Side-chain swaps in a minibinder against a putative universal stress protein from Cyanophyceae

The target, a putative member of the universal stress protein family, possibly a single domain of it: MVLFSKDRILVPTDFSEKSIQAIKETNAFADANTQLYIVHVLKPLEATEPGVVWESVDTEKRTQTILALFEEKFPKSEYEGLVFEVRNGDPTAEIIDYAEYRNIDLIVMPSRGRTGISRFFMGSIAERVVRFAHCPVLVLKQQKKATTATT

The starting minibinder: RRPVIFNFRIRRREGDGDIRYDVYLFLNVGGREILFIEVDEEFASLRSLFRFLRRNESRFLRRALRRLRRR

Every structure and every change in binding described here comes from computation, and none has been measured.

1. The mutant R13N/R54I/F60L is expected to reduce affinity greatly relative to the starting design, which remains the template. In the template, binder R13 lies against target Q143, while R54 and F60 on the binder's helix flank target F4, with R54 also reaching target V2. Shorter side chains may leave F4 less well enclosed, but the mutant cannot be placed reliably on the target, so its contacts are unknown.

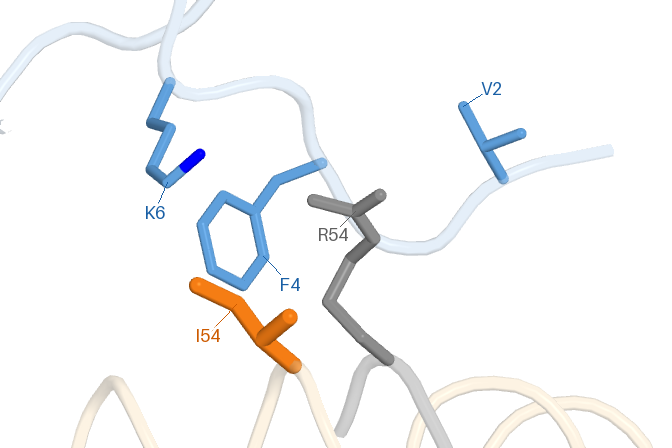
R54I near target V2, F4 and K6, with the old side chain gray, the new one orange and target residues blue. These views use one predicted model apiece and draw its polar contacts as dashes; only those that persist from model to model count as bonds in the text.

2. F6L/Y24Q/F60Y is expected to leave affinity about the same, and the template is kept. Binder L6 and Y60 both meet target F4, as the phenylalanines did, which suggests some latitude in the hydrophobic groups around it. Q24 retains little of the tyrosine's contact with target F120, a loss perhaps offset by new contacts from binder I5 to target H134 and C135.

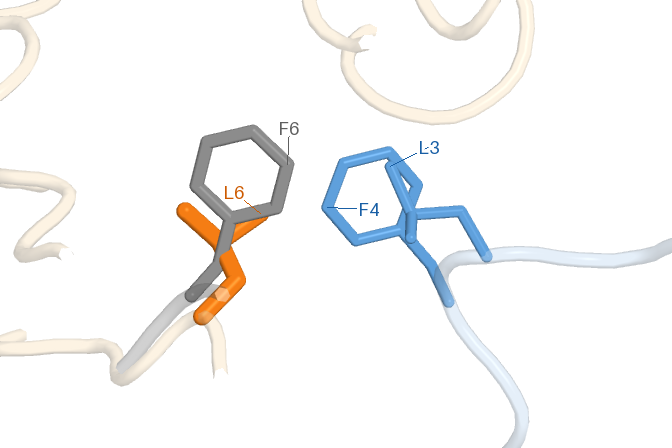
F6L beside target L3 and F4.

3. A large reduction in affinity is expected for F8W/R11K/R12E. Binder F8 sits among target F4, L106, P136 and L138, and its backbone hydrogen-bonds to target V137 and V139. Tryptophan keeps most of the hydrophobic contact but loses those bonds. R12E removes a salt bridge to target E25, and backbone pairing with target K141, Q143 and K145 also lapses. Position 11 makes little contact either way. The likely cause is that the binder's first strand no longer pairs properly with the target's.

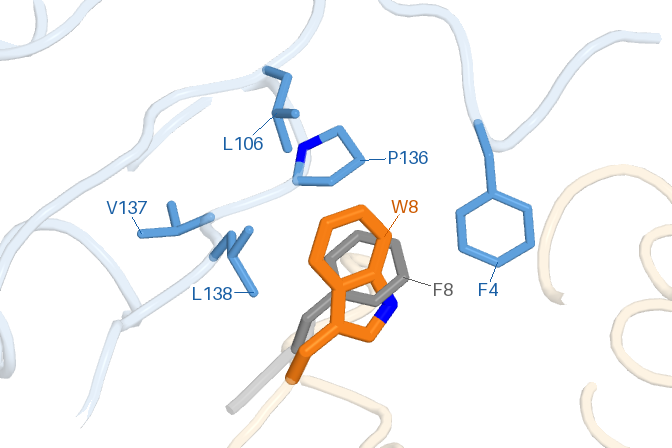
F8W among target F4, L106, P136, V137 and L138.

4. R9N/L61Y is also expected to reduce affinity sharply. Binder R9 rests against target F120, whereas the shorter asparagine meets target K141. Y61 keeps the leucine's contact with target L3 and adds target M1. Elsewhere, binder Y24 leaves target F120, and binder E14 loses its backbone bonds to target Q143 and K145. These losses plausibly outweigh the added contacts near the target's N-terminus.

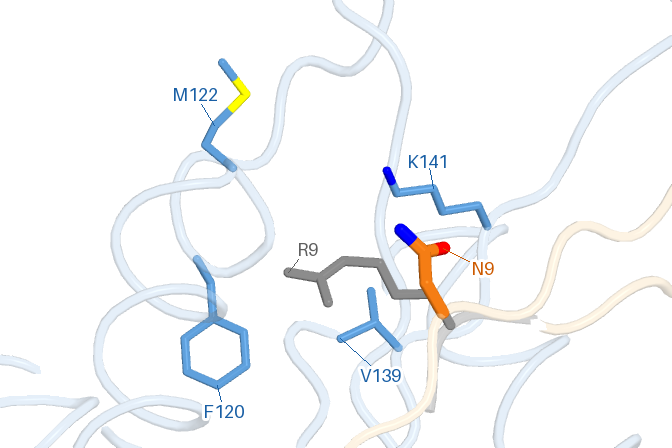
R9N with target F120, M122, V139 and K141.

5. With R47V/F50Q/E57D, affinity is expected to fall steeply. No dependable complex emerges, so only the template's contacts offer clues. Binder R47 hydrogen-bonds to the backbone of target A28 and A30, F50 touches target F4 and F29, and E57 bonds to the backbone of target L3. A polar glutamine seems ill suited to a site between two aromatic rings, though any of the three swaps could contribute.

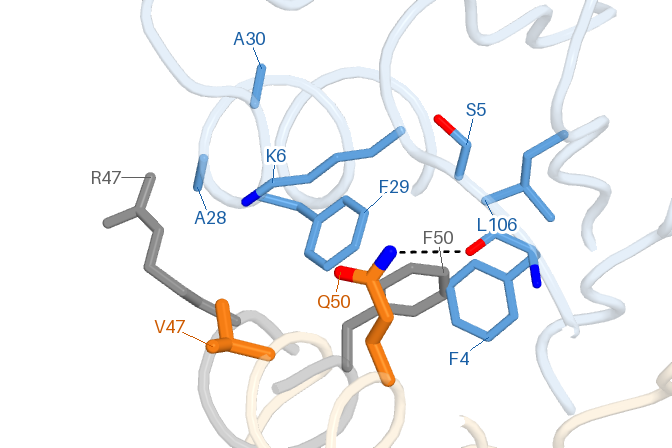
F50Q and R47V near target F4, K6, A28, F29, A30 and L106.

6. D16A/E57D is expected to reduce affinity substantially. Position 16, in a binder loop, makes no lasting contact with the target before or after. D57 still touches target L3 and F4 but lacks the glutamate's hydrogen bond to the L3 backbone, presumably because it is one methylene shorter. That is the clearest loss at the interface, although an indirect effect of D16A cannot be excluded.

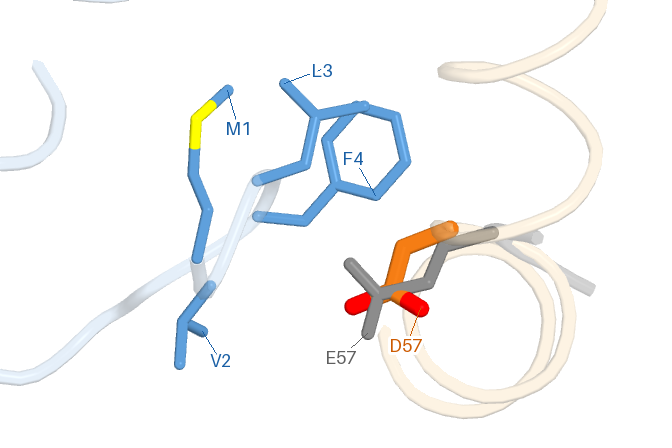
E57D beside target M1, V2, L3 and F4.

7. The mutant I10V/E33I/F50W is expected to enhance affinity and becomes the template. Binder V10 preserves the isoleucine's contacts with target L138 and L140 and its backbone bonds to target V139 and K141. Position 33 moves from target V130 to R131, which also gains a hydrogen bond from the backbone of binder G31. W50 keeps target F4 and F29 and extends to target S5, K6 and L106. The larger ring probably fills this site more completely, but the gain belongs to the three swaps together.

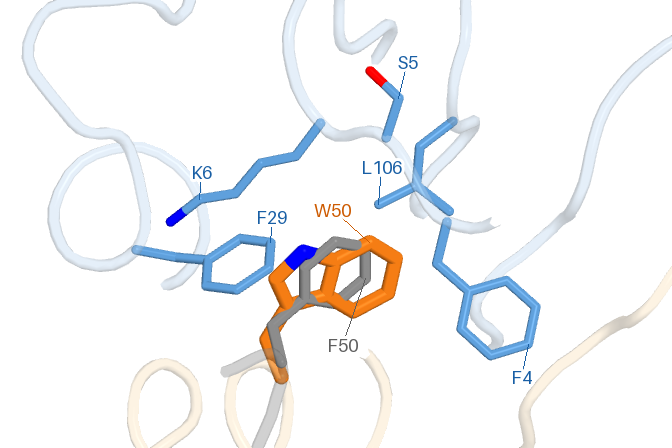
F50W among target F4, S5, K6, F29 and L106.

8. Against the new template, R12I/R47K/L61Q is expected to reduce affinity severely. Binder I12 only grazes target E25, with neither the salt bridge nor the backbone bonds of the arginine. K47 trades hydrogen bonds to target A28 and A30 for contact with target F29, and position 61 is marginal before and after. The binder settles differently, with F6 and F8 leaving target F4, perhaps because R12 helped hold the strand in register.

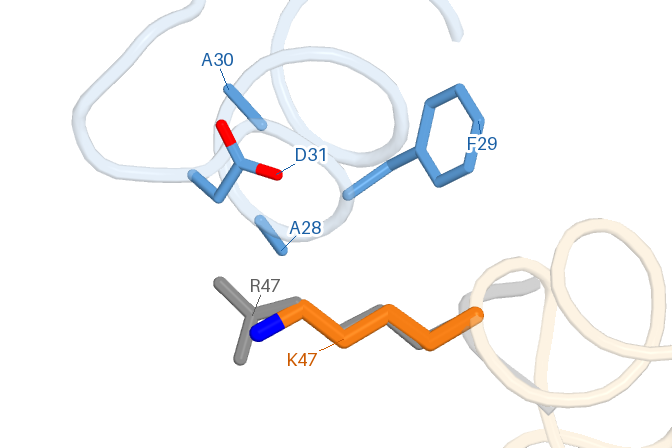
R47K near target A28, F29, A30 and D31.

9. R20Y/L35I/L46R is expected to bring a large reduction in affinity, and its placement on the target is uncertain. Binder R20 and L35 have no consistent target partners in the template, whereas L46 lies against target E25 and F29. An arginine might in principle pair with E25, but burying a charge beside F29 could cost more. The other swaps might also disturb the binder's own sheet.

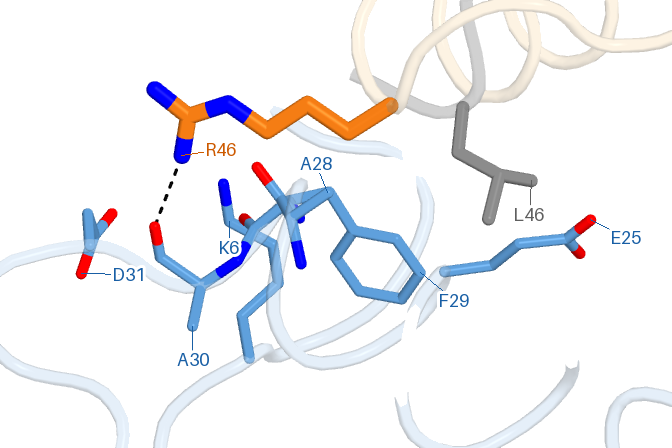
L46R near target K6, E25, A28, F29 and A30.

10. For E14Y/N28D/L46I, the expectation is much reduced affinity. Binder Y14 lacks the backbone bonds that E14 makes with target Q143 and K145. Binder N28 hydrogen-bonds to the backbone of target V130 and R131, and D28 loses these contacts, plausibly because a carboxylate cannot donate to backbone carbonyls as an amide can. I46 keeps target F29 but gives up target E25. Three separate parts of the interface thus lose contacts at once.

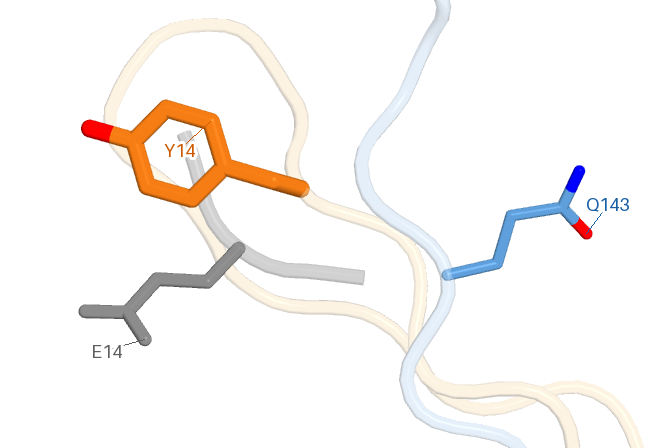
E14Y with target Q143.

11. R12E/N28E is expected to reduce affinity drastically, and yields no trustworthy model of the complex. In the template's arrangement, binder E12 would face the like-charged target E25, and E28 would lack the donor group that N28 offers the backbone of target V130 and R131. Both readings fit the earlier mutants at these positions, though neither swap is tested alone.

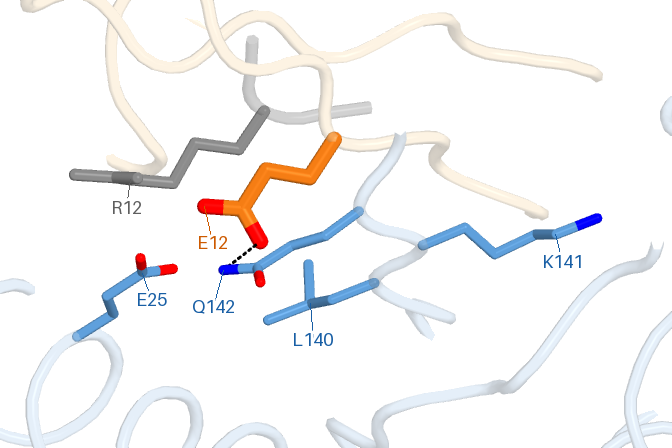
R12E near target E25, L140, K141 and Q142.

12. Affinity is expected to drop greatly with F8Y/V10W/R11Y. In the template, binder F8 and V10 lie against target L138, with L106 and L140 to either side, while binder R11 touches target K141. The mutant has no well-defined position on the target. An added hydroxyl at 8 and a bulky ring at 10 may be too much for a hydrophobic surface that the paired backbones hold so close.

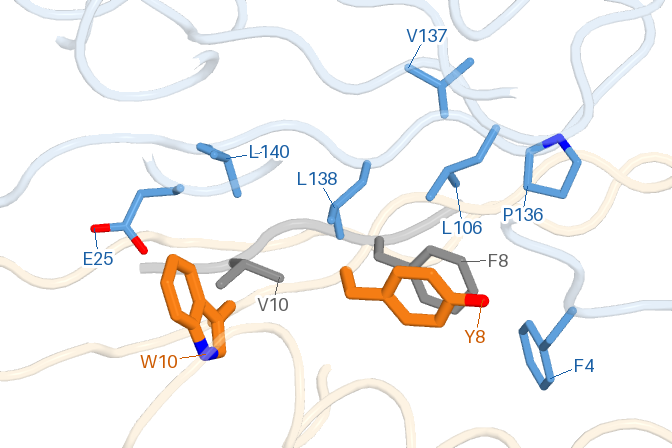
F8Y and V10W among target F4, L106, P136, L138 and L140.

13. N28D/R47L/L53I is expected to reduce affinity by a wide margin. Binder D28 again forfeits the hydrogen bonds to target V130 and R131, and the bond from binder G31 to R131 goes too. L47 touches target F29 in place of bonding to target A28 and A30, while I53 keeps its contact with target F4. The recurring losses around position 28 suggest that the neutral amide matters.

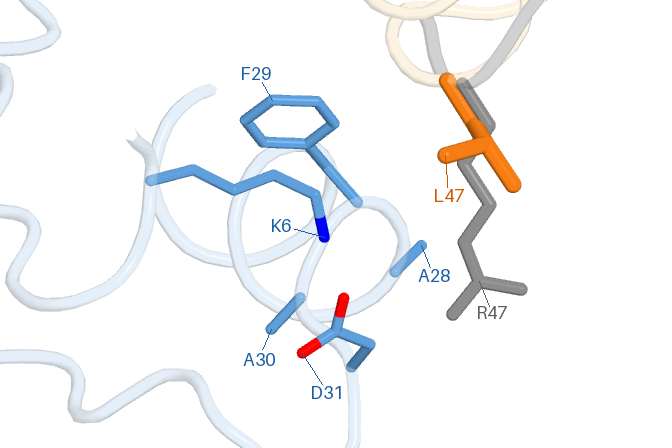
R47L near target K6, A28, F29, A30 and D31.

14. E14Y/R47Y is expected to reduce affinity, though more moderately. Binder Y14 now hydrogen-bonds to target Q142 and lies along Q142 and Q143, but the backbone pairing with target Q143 and K145 is again missing. Y47 merely brushes target F29 and replaces neither of the arginine's hydrogen bonds. The tyrosines' contacts apparently fall short of those they displace.

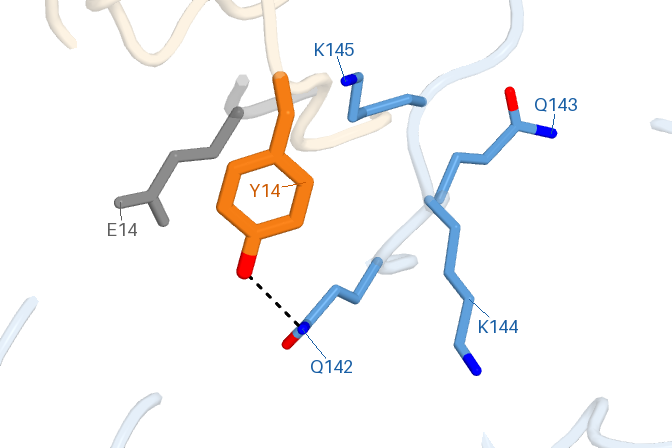
E14Y beside target Q142, Q143, K144 and K145.

15. A steep reduction in affinity is expected from L46F/W50M, for which no bound arrangement can be assigned with confidence. Binder L46 and W50 lie one helical turn apart and share target F29. Methionine probably cannot cover the surface that tryptophan spans from target F4 to L106, and phenylalanine may crowd position 46. Hydrophobic character alone does not seem sufficient here.

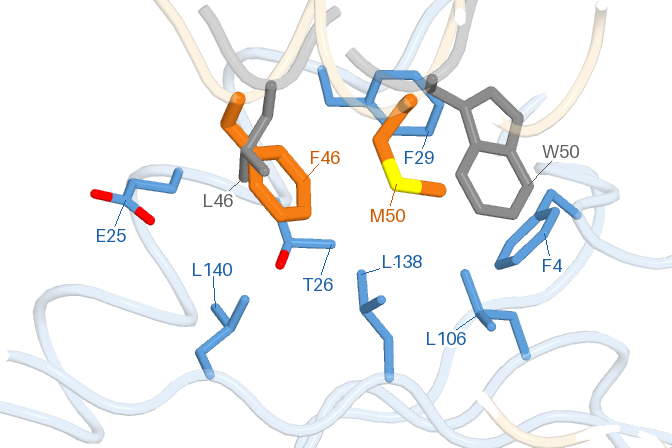
W50M and L46F among target F4, E25, F29, L106, L138 and L140.

16. G30E/R47K is expected to enhance affinity and is carried forward as the template. Position 30, in a binder loop, has no persistent target contact as either residue. K47 gives up the hydrogen bonds to target A28 and A30, but rests against target F29 and no longer sits close to the like-charged target K6. Binder R9 is likewise no longer close to target K141. Reduced repulsion may explain the gain, although G30E could act indirectly. R47K also appears in mutant 8, whose decline therefore more likely arises from its other swaps.

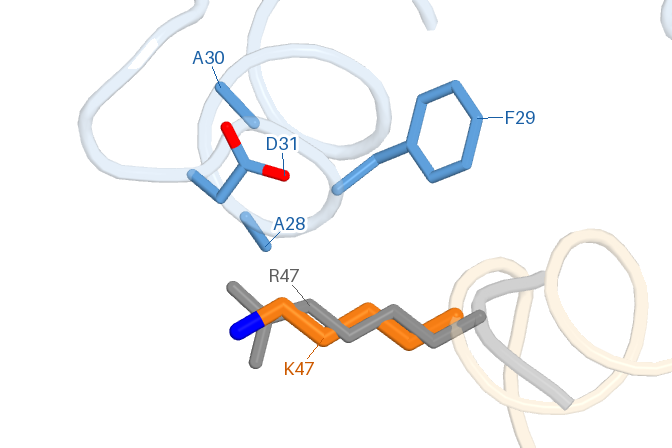
R47K with target A28, F29, A30 and D31.

17. N7I/F8W is expected to reduce affinity greatly. Binder I7 cannot make the asparagine's hydrogen bond to the backbone of target V137. W8 leaves target F4, L106 and L138 and touches only target V139, and the binder is displaced, with V10 losing target L138 and its backbone bond to V139. As in mutant 3, tryptophan at 8 coincides with broken strand pairing, suggesting that it is too large.

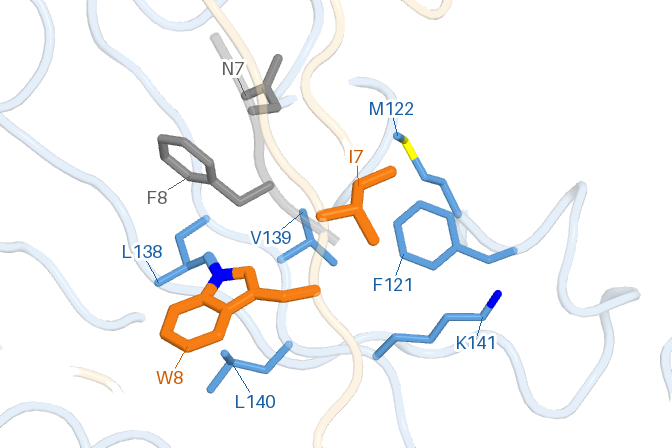
F8W and N7I near target F121, M122, L138, V139, L140 and K141, with the old binder superimposed on the new pose.

18. The mutant E14N/L35Y/R54F is expected to reduce affinity heavily. Binder N14 loses the pairing with target Q143 and K145, and Y35 loses the leucine's contact with target F120. F54 hardly reaches target F4, whereas the arginine touches target V2 and F4 and hydrogen-bonds to the F4 backbone. The binder adopts another position, pairing R20 and D22 of its second strand with target Q143 and K141, apparently a poor substitute.

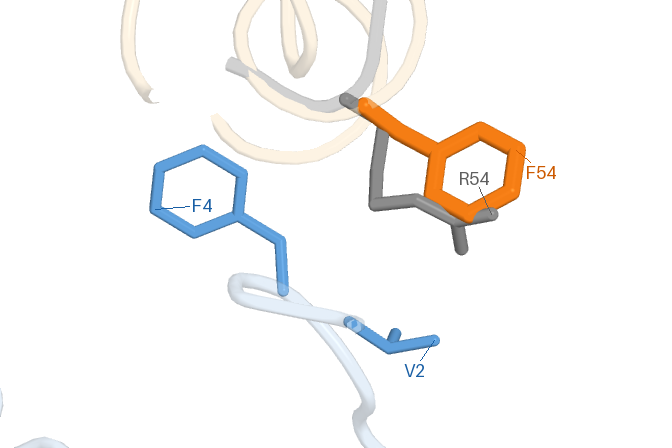
R54F beside target V2 and F4.

The best design overall is mutant 16, which carries I10V/G30E/E33I/R47K/F50W and is expected to have much higher affinity than the starting design.

Its sequence: RRPVIFNFRVRRREGDGDIRYDVYLFLNVEGRIILFIEVDEEFASLKSLWRFLRRNESRFLRRALRRLRRR

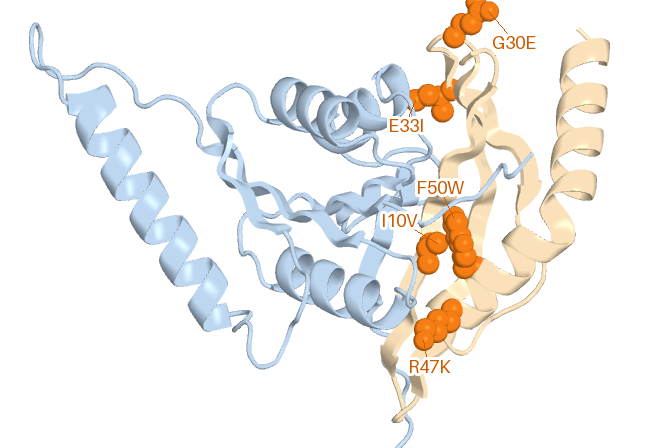
The final complex, with the target pale blue, the binder pale orange and the side chains that differ from the start as orange spheres.

The predictions favor a binder whose first strand pairs with the target from V137 to K145, through the backbones of binder residues 8, 10, 12 and 14. Along it they favor asparagine at 7, phenylalanine at 8, a compact aliphatic residue at 10, arginine at 12 to meet target E25, and glutamate at 14. On the binder's helix they favor leucine at 46, lysine at 47 and tryptophan at 50 around target F29, with long polar side chains, R54 and E57, bonding to the backbone of target L3 and F4. Binder positions 6 and 60, also beside target F4, appear to tolerate leucine and tyrosine respectively. On the binder's other strands, the favored residues are asparagine at 28 and isoleucine at 33 against target V130 and R131, and leucine at 35 against target F120.

Since swaps always come in groups, the case for any single residue is an inference. With that limit, the predictions argue against extra bulk at binder positions 8 and 10, acidic residues at 12 and 28, replacing leucine at 46, a non-aromatic residue at 50, and shorter side chains at 54 and 57. Above all, they disfavor trading the backbone pairing of the first strand for new side-chain contacts.